# A nanobody against the UPF0122 protein NCTC13149_01053

Our target was the UPF0122 protein NCTC13149_01053 from Peptoniphilus, or possibly one domain of it. The site combined helices, bearing both aromatic and polar side chains, with neighbouring acidic loops.

The target sequence: MEDKFFRINTLMDFYGSLLPQKQRRVMSMYYIYDCSLNEIANEFNISKQAVSDNMKRAENNLENYEKKLKLIDITKKRDKETLLKKEKLEKYFDEFEKNSREYDKVLYKKIKTLILE

The starting nanobody, 124 residues numbered sequentially: QVKLEESGGGLVQAGGSLRLSCAASERSSSILNMAWFRQAPGAEREFVAVIMMKRGRTYYADSVKGRFTISRDNAKVTVYLQMNNLKREDTAVYFCAVGLRPGFVTNPARMDYWGQGTQVTVSS

Backbone model:
């Protein structure tokens, strides 16, 4: 089983906005900002058990959203393809710079920056 | 904008140790995590380790668990990677990265800023 903290952190990125606002605030403090249960309990003036119960409900909601929508899998595949494309472009830019004698360096740099950033 | 400076790379014999460090040039409460990635020649950039900056929770790639330790110094916004029992397969350019938003902390495409990298070479 992968680390739960980092899985739920990722689910919050995709689905956090679908949570009820109270659930989203508690979950953000814990999984995004890495706050302790005590800090959250103090912030909302509730017990640590109440925080934990709220979080369990939110975690279940997030997992159900991913079960139905599978955005993590889709995005992971797309991001991998994008990274590979960028790495290939960086190599081609390097080859061009090494093998080309004369070119408009100012325009070239603008184009390279636009494409790689 | 966050600028990252890596140091500590070099040549080491198999079984040896190295300690990498990465200092962020700008202090910001918006830095949520700092991570190390590595890239061997001809390979994809791969995740090594991440640390959440507030409480220090850590996560490691399976290939380095038990051998590498990531740690931090929040006063300086600096992260370290202690690499023990190094293997030839660990040879790569090691990159420091920062995340300002939640996301796939193990996915290089989701990191917001990168260092220039430091070479680690493990000889047999």
């Amino acid at each position: 089983m992968e680390d739960k903290f980092f899985r739920i952190n990722t689910l919050m990125d995709f689905y956090g906005s679908l949570l009820p606002q109270k659930q989203r605030r508690v979950m953000s403090m814990y999984y995004i900002y890495d706050c302790s249960l005590n800090e959250i309990a103090n912030e909302f003036n509730i017990s640590k058990q109440a925080v934990s119960d709220n979080m369990k409900r939110a975690e279940n909601n997030l997992e159900n959203y991913e079960k139905k929508l599978k955005l993590i899998d889709i995005t992971k595949k797309r991001d991998k393809e994008t990274l590979l494309k960028k790495e290939k472009l960086e190599k081609y830019f390097d080859e061009f710079e090494k093998n080309s004698r004369e070119y408009d360096k100012v325009l070239y740099k603008k184009i390279k920056t636009l494409i790689l950033e | 904008q966050v600028k990252l400076e890596e140091s500590g790379g070099g040549l080491v014999q198999a079984g040896g140790s190295l300690r990498l460090s990465c200092a962020a040039s700008e202090r910001s409460s918006s830095i949520l995590n700092m991570a190390w990635f590595r890239q061997a020649p001809g390979a994809e950039r791969e995740f090594v380790a991440v640390i959440m900056m507030k409480r220090g929770r850590t996560y490691y790639a399976d290939s380095v668990k038990g051998r590498f330790t990531i740690s931090r110094d929040n006063a300086k916004v600096t992260v370290y990677l202690q690499m023990n029992n190094l293997k030839r397969e660990d040879t790569a350019v090691y990159f420091c990265a920062v995340g300002l938003r939640p996301g796939f902390v193990t996915n290089p495409a989701r990191m917001d800023y990168w260092g220039q990298g430091t070479q680690v070479t493990v000889s047999s």

At the outset, the binder's CDR2 lay against the target's F5, F6 and the loop from D34 to S36, while CDR3 reached the target's N9, T10 and I32. Every structure here was computed, and every effect on binding was judged from those models, without measurement. A script chose the mutations, building each variant on the current lead.

## Y59T/G103S

With Y59T/G103S, predicted binding improved over the start. In CDR2, threonine kept the tyrosine's contacts with the target's D3 and F6. In CDR3, serine traded glycine's backbone hydrogen bonds to the target's N9 and T10 for packing, and hydrogen-bonded to D13. The binder's R101 also gained a salt bridge to D13, so engaging that acid may have helped. Both mutations were carried forward.

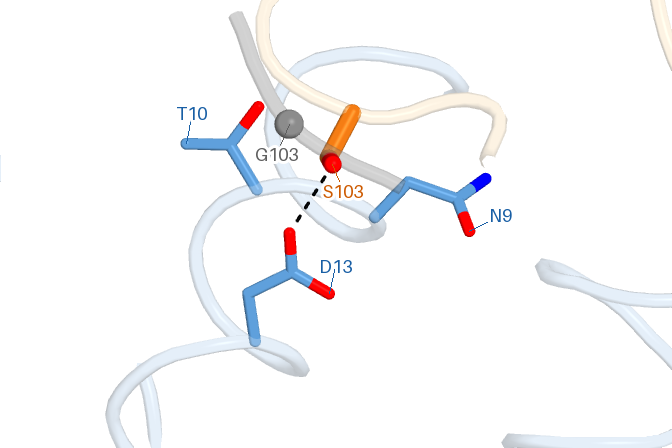
G103S by the target's N9, T10 and D13, with the old side chain gray, the new orange and target residues blue. Here and below, any dashes link polar atoms that lie close in one sampled model; the discussion ignores those that don't recur across predictions.

## M52I/T106F

Next to the current lead, the M52I/T106F variant was predicted to bind worse. In CDR2, isoleucine kept the target's F5 and D34 but lost F6. The new CDR3 phenylalanine met the target's F5, F6 and N9, where threonine had no stable contact. The pose moved, and the binder's R101 lost its salt bridge. Neither mutation could be blamed separately, and neither was kept.

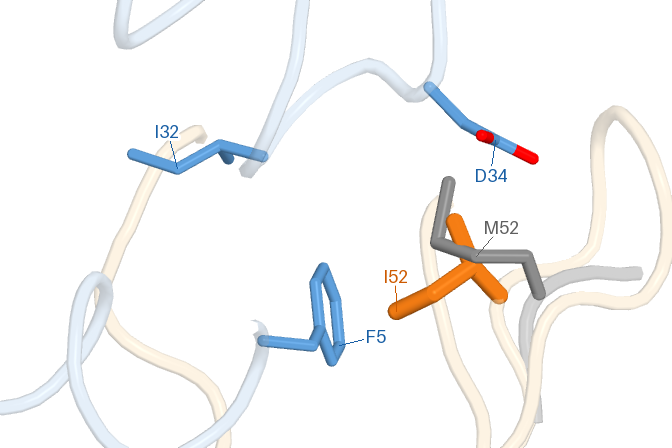
M52I near the target's F5, I32 and D34, with the old binder overlaid on the new pose.

## R101H

R101H in CDR3 was expected to lower affinity. Arginine had formed a salt bridge with the target's D13, whereas histidine made no lasting contact. Shorter and mostly uncharged, it probably could not replace that pairing, so arginine stayed.

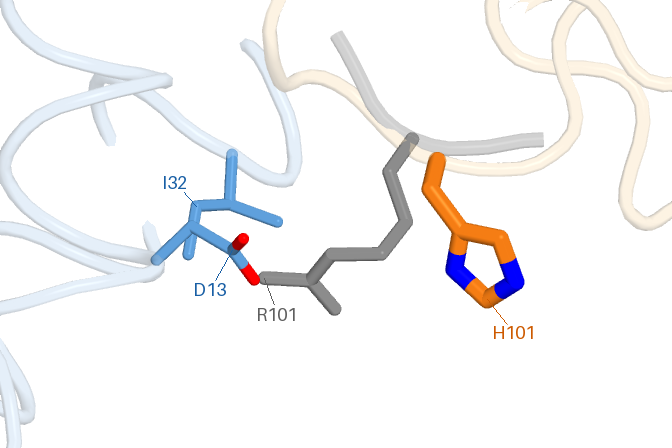
R101H with the target's D13 and I32.

## T59Y/V105T

T59Y/V105T had a roughly neutral influence on modelled binding. The restored CDR2 tyrosine lay against the target's F5 and F6 instead of D3 and F6. In CDR3, valine's contact with the target's F6 gave way to threonine grazing N9. As the pose shifted, the binder's F47 picked up F6, perhaps offsetting the losses. The current lead stood.

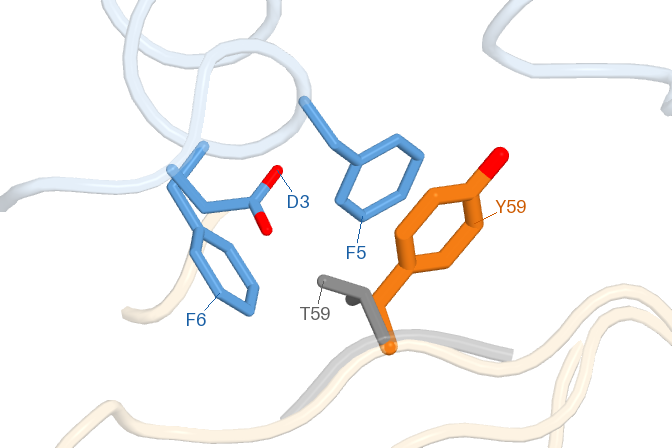
T59Y by the target's D3, F5 and F6, with the old binder overlaid on the new pose.

## R55K/S103T

With R55K/S103T, predicted binding weakened sharply, and no reliable complex emerged. The CDR2 arginine had rested on the target's D34 and S36, and the CDR3 serine had hydrogen-bonded to its D13. Both swaps looked conservative, but without a trustworthy pose we could not say which mattered. Both were dropped.

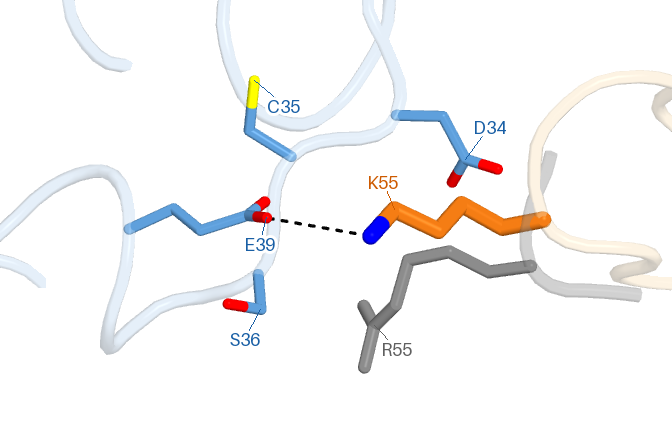
R55K with the target's D34, C35, S36 and E39.

## G56K/T59N

Compared with the current lead, G56K/T59N in CDR2 bound worse in the model. Glycine had brushed the target's D34, but lysine found no steady partner. Asparagine kept the target's F6 and lost D3. The binder's K54 also lost its salt bridge to the target's E39, suggesting a disturbed loop. We kept neither mutation.

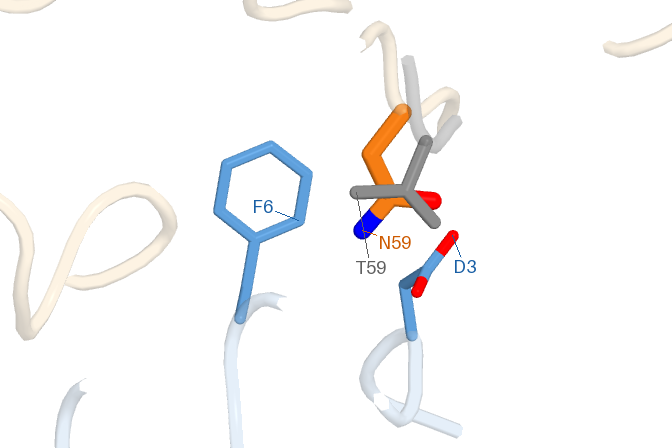
T59N beside the target's D3 and F6.

## S103H

S103H in CDR3 was expected to reduce affinity. Serine had nestled against the target's N9 and T10 and hydrogen-bonded to D13, while histidine only skimmed N9 and D13. The salt bridge from the binder's R101 disappeared too. The ring may have been too bulky in this pose, and serine remained.

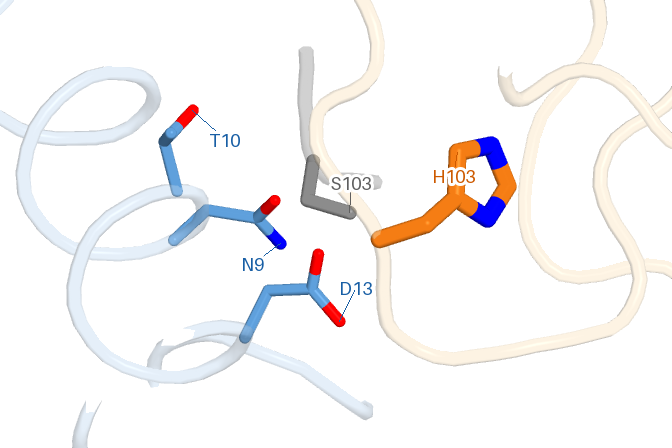
S103H with the target's N9, T10 and D13.

## M52I/S103E

M52I/S103E strongly disfavored predicted binding, leaving no dependable pose. The CDR2 methionine had covered the target's F5, F6 and D34. Glutamate in CDR3 would bring a negative charge near the target's D13, a plausible repulsion, though its effect was not isolated. The pair was discarded.

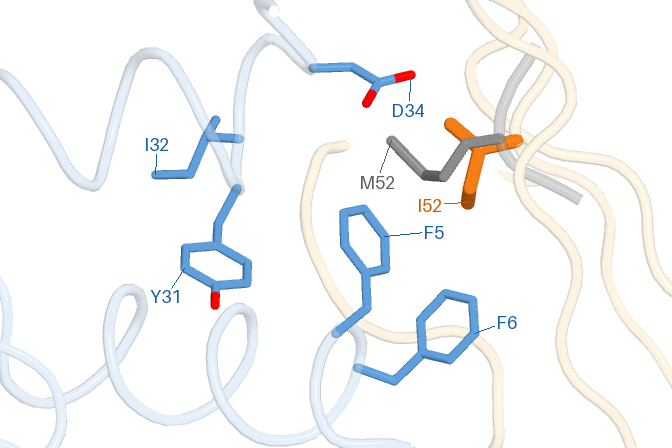
M52I among the target's F5, F6, Y31, I32 and D34.

## R57Y

With R57Y alone, modelled binding fell steeply, and the binder could not be placed with confidence. This CDR2 arginine had lain against the target's F5 and hydrogen-bonded to Y30. Its long, flexible chain and charged tip apparently offered something a rigid phenol could not, so it stayed.

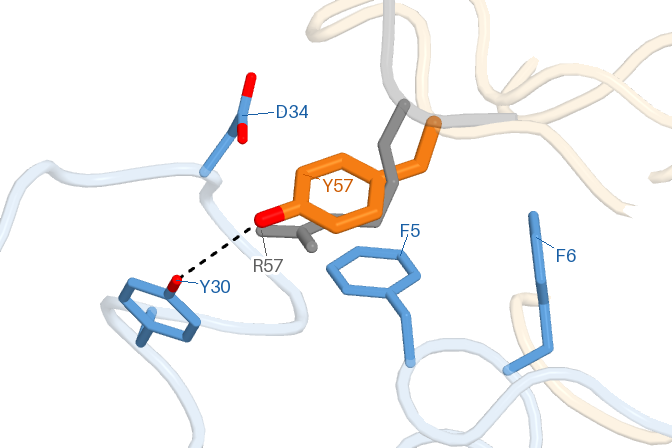
R57Y near the target's F5, F6, Y30 and D34.

## K54R/V105G

Against the current lead, the K54R/V105G variant was predicted to bind better. In CDR2, arginine kept lysine's contact with the target's D34 and salt bridge to E39, and added C35. In CDR3, glycine gave up valine's contact with the target's F6, which the binder's F47 now met.

The pose shifted, with the binder's F104 lying among the target's F5, I8, N9, M12, Y31 and I32. Glycine's flexibility may have allowed this, but the credit could not be divided. This variant became the current lead.

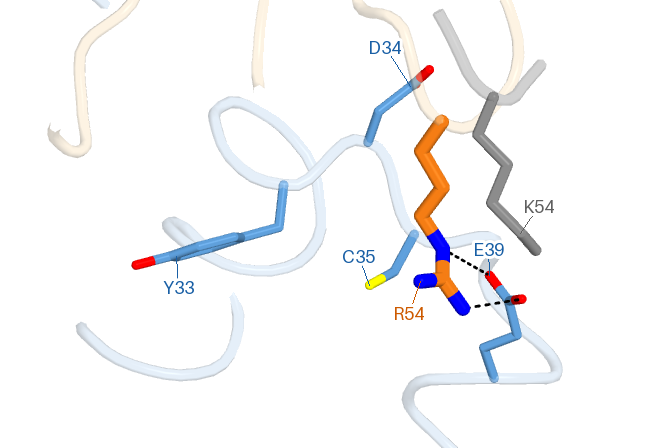
K54R by the target's Y33, D34, C35 and E39, with the old binder overlaid on the new pose.

## G56D/R57W

G56D/R57W in CDR2 was expected to cut affinity drastically, and gave no credible pose. Both original residues had hydrogen-bonded through their backbones to the target's D34, and arginine had added a salt bridge. Removing a positive charge while adding a negative one probably suited that acid poorly. Neither mutation was retained.

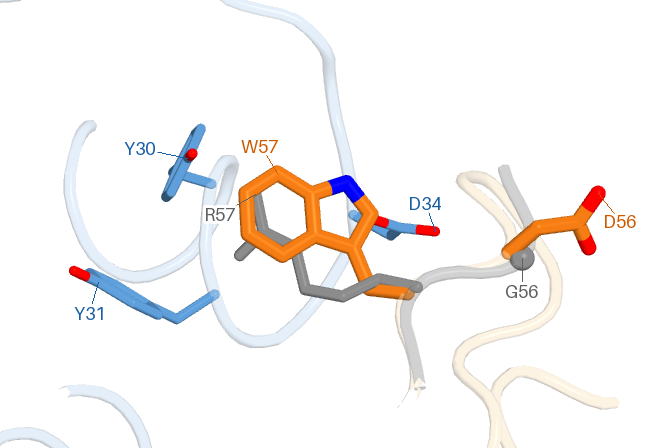
G56D/R57W overlaid on the earlier pose, near the target's Y30, Y31 and D34.

## G56L/R57V

G56L/R57V heavily disfavored computed binding, again without a reliable complex. No acid was introduced into CDR2 this time, but valine could not form the salt bridge to the target's D34, and leucine may have restricted the backbone that gripped it. The current lead was unchanged.

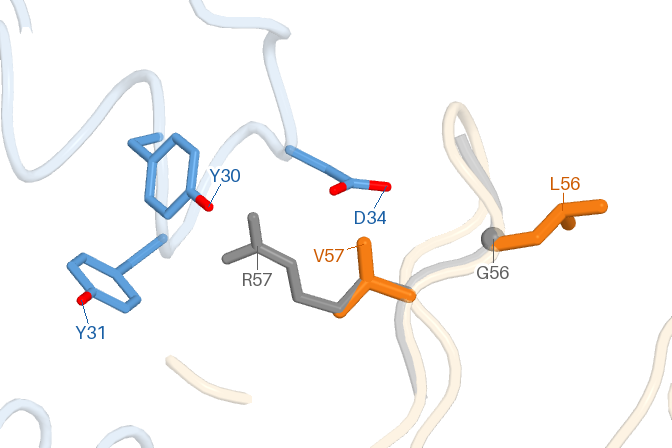
G56L/R57V overlaid on the earlier pose, by the target's Y30, Y31 and D34.

## F104D/R110G

With F104D/R110G in CDR3, predicted binding weakened greatly, and no convincing pose remained. Phenylalanine had occupied the largely hydrophobic patch around the target's M12, Y31 and I32, while arginine had only grazed D13. Putting a carboxylate into that patch seemed the likelier problem, though it was not tested alone. Both were dropped.

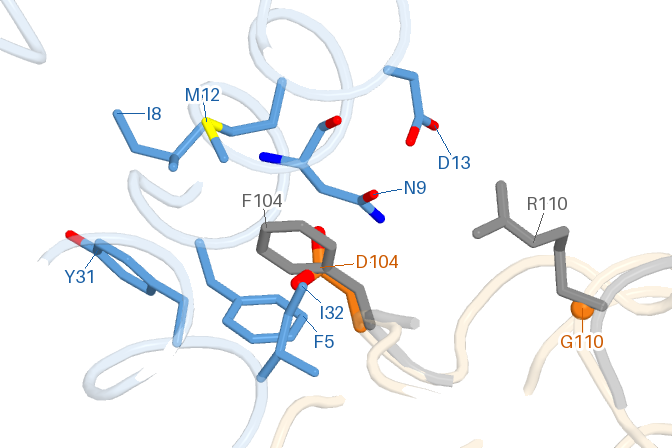
F104D/R110G overlaid on the earlier pose, with the target's N9, M12, D13, Y31 and I32.

## R57P/F104R

Next to the current lead, R57P/F104R was predicted to bind far worse, with no trustworthy pose. In CDR2, proline removed both the charge and the backbone NH available to the target's D34. In CDR3, arginine brought charge to the hydrophobic patch. Either could have been responsible, and neither was kept.

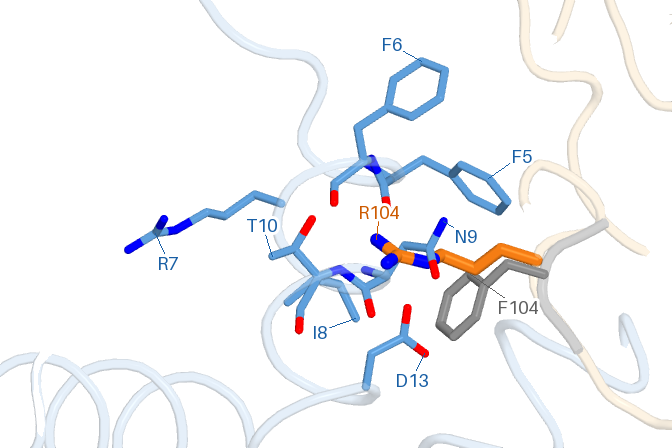
F104R overlaid on the earlier pose, near the target's F5, I8, N9 and D13.

## R57K/F104Y

R57K/F104Y was expected to lower affinity substantially. The CDR2 lysine touched the target's F5 but lost arginine's hydrogen bond and salt bridge to D34. The CDR3 tyrosine kept the target's N9, M12, Y31 and I32, adding D13 and a backbone hydrogen bond to N9, but left F5 and I8. Preserving charge and aromaticity was apparently not enough, and the current lead stood.

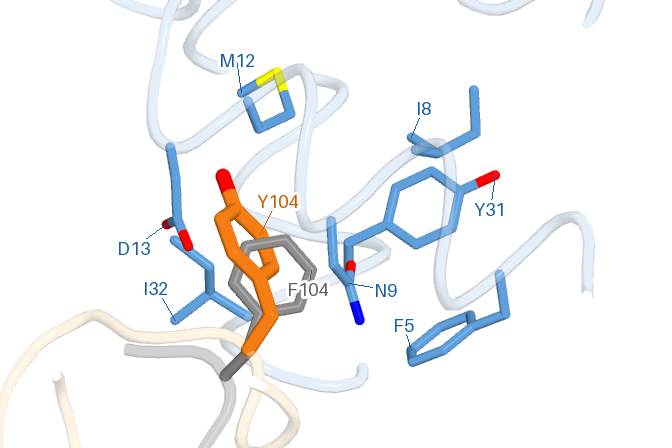
F104Y among the target's F5, I8, N9, M12, D13, Y31 and I32.

## T106F

T106F in CDR3 favored predicted binding. Threonine had by now come to touch the target's F6 and hydrogen-bond to N9. Phenylalanine gave up that bond and packed against both, plausibly burying more nonpolar surface. The binder's T59 also gained a hydrogen bond to the target's D3.

This mutation had fared worse alongside M52I on an earlier lead, so either its partner or the background apparently mattered. Here it was carried forward.

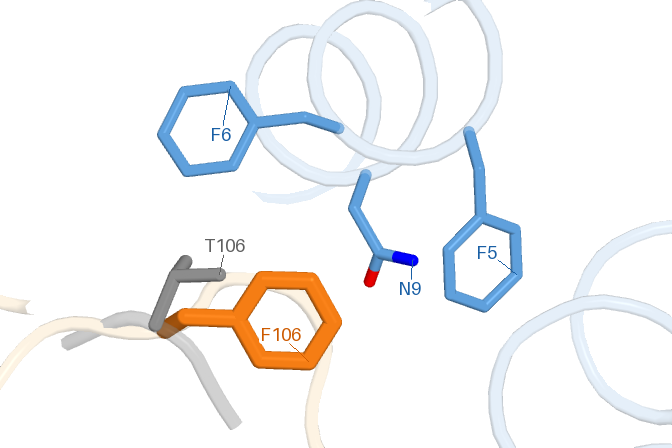
T106F by the target's F5, F6 and N9, with the old binder overlaid on the new pose.

## T59K

With T59K in CDR2, modelled binding weakened markedly. Threonine had hydrogen-bonded to the target's D3 and packed against F5 and F6, whereas lysine kept only F5. Despite its charge, it formed no salt bridge with D3, perhaps because its long chain fitted poorly there. Threonine stayed.

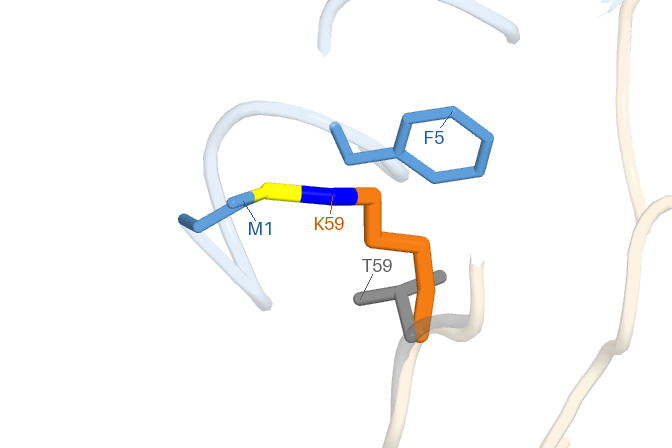
T59K with the target's M1 and F5, with the old binder overlaid on the new pose.

## R55Y/F106M

Relative to the current lead, R55Y/F106M was predicted to bind far worse. The CDR2 tyrosine kept a backbone hydrogen bond to the target's D34 and gained a hydrogen bond to E39. However, it lost arginine's salt bridge to D34 and hydrogen bonds to the backbone of D34 and C35. The CDR3 methionine still covered the target's F6 and N9, adding F5. The lost polar network seemed the likelier cause, though unproven. Neither mutation was kept.

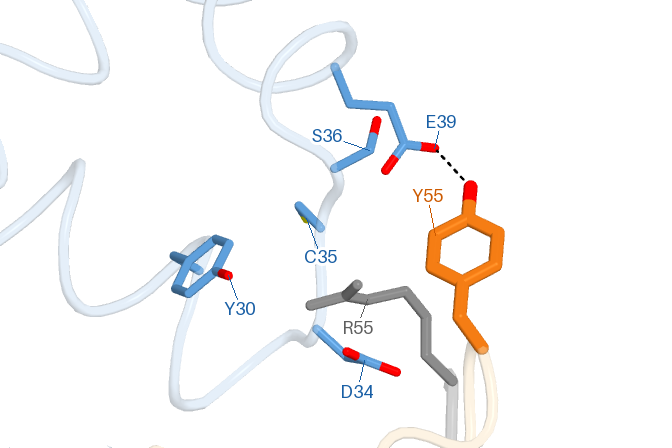
R55Y with the target's Y30, D34, C35, S36 and E39.

## What this target wants

The best design carried K54R/Y59T/G103S/V105G/T106F. It was predicted to bind far better than the start, with a confidently modelled interface.

Its sequence: QVKLEESGGGLVQAGGSLRLSCAASERSSSILNMAWFRQAPGAEREFVAVIMMRRGRTTYADSVKGRFTISRDNAKVTVYLQMNNLKREDTAVYFCAVGLRPSFGFNPARMDYWGQGTQVTVSS

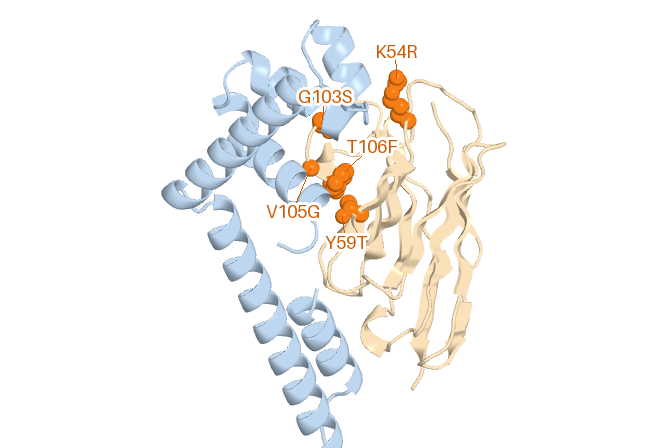
The final complex, with the target pale blue, the binder pale orange and side chains differing from the start as orange spheres.

The predictions favored CDR2 arginines along the target's acidic loop: R54 paired with E39, and R55 and R57 with D34. They also favored a flexible G56 between the latter two, M52 against the target's F5 and I32, and a compact, hydrogen-bonding T59 beside its D3.

In CDR3, they favored phenylalanines, with F104 in the patch around the target's M12, M27, Y31 and I32, and F106 against its F6 and N9. Small residues at binder positions 103 and 105 accompanied the gains, while the binder's N107 and R110 finally engaged the target's D13.

The models argued most consistently against replacing the binder's R57. They also disfavored H101, H103 and K59 in the binder and, on evidence from paired mutations only, replacing its M52, R55, G56 or F104, or placing acids beside the target's D13 and D34.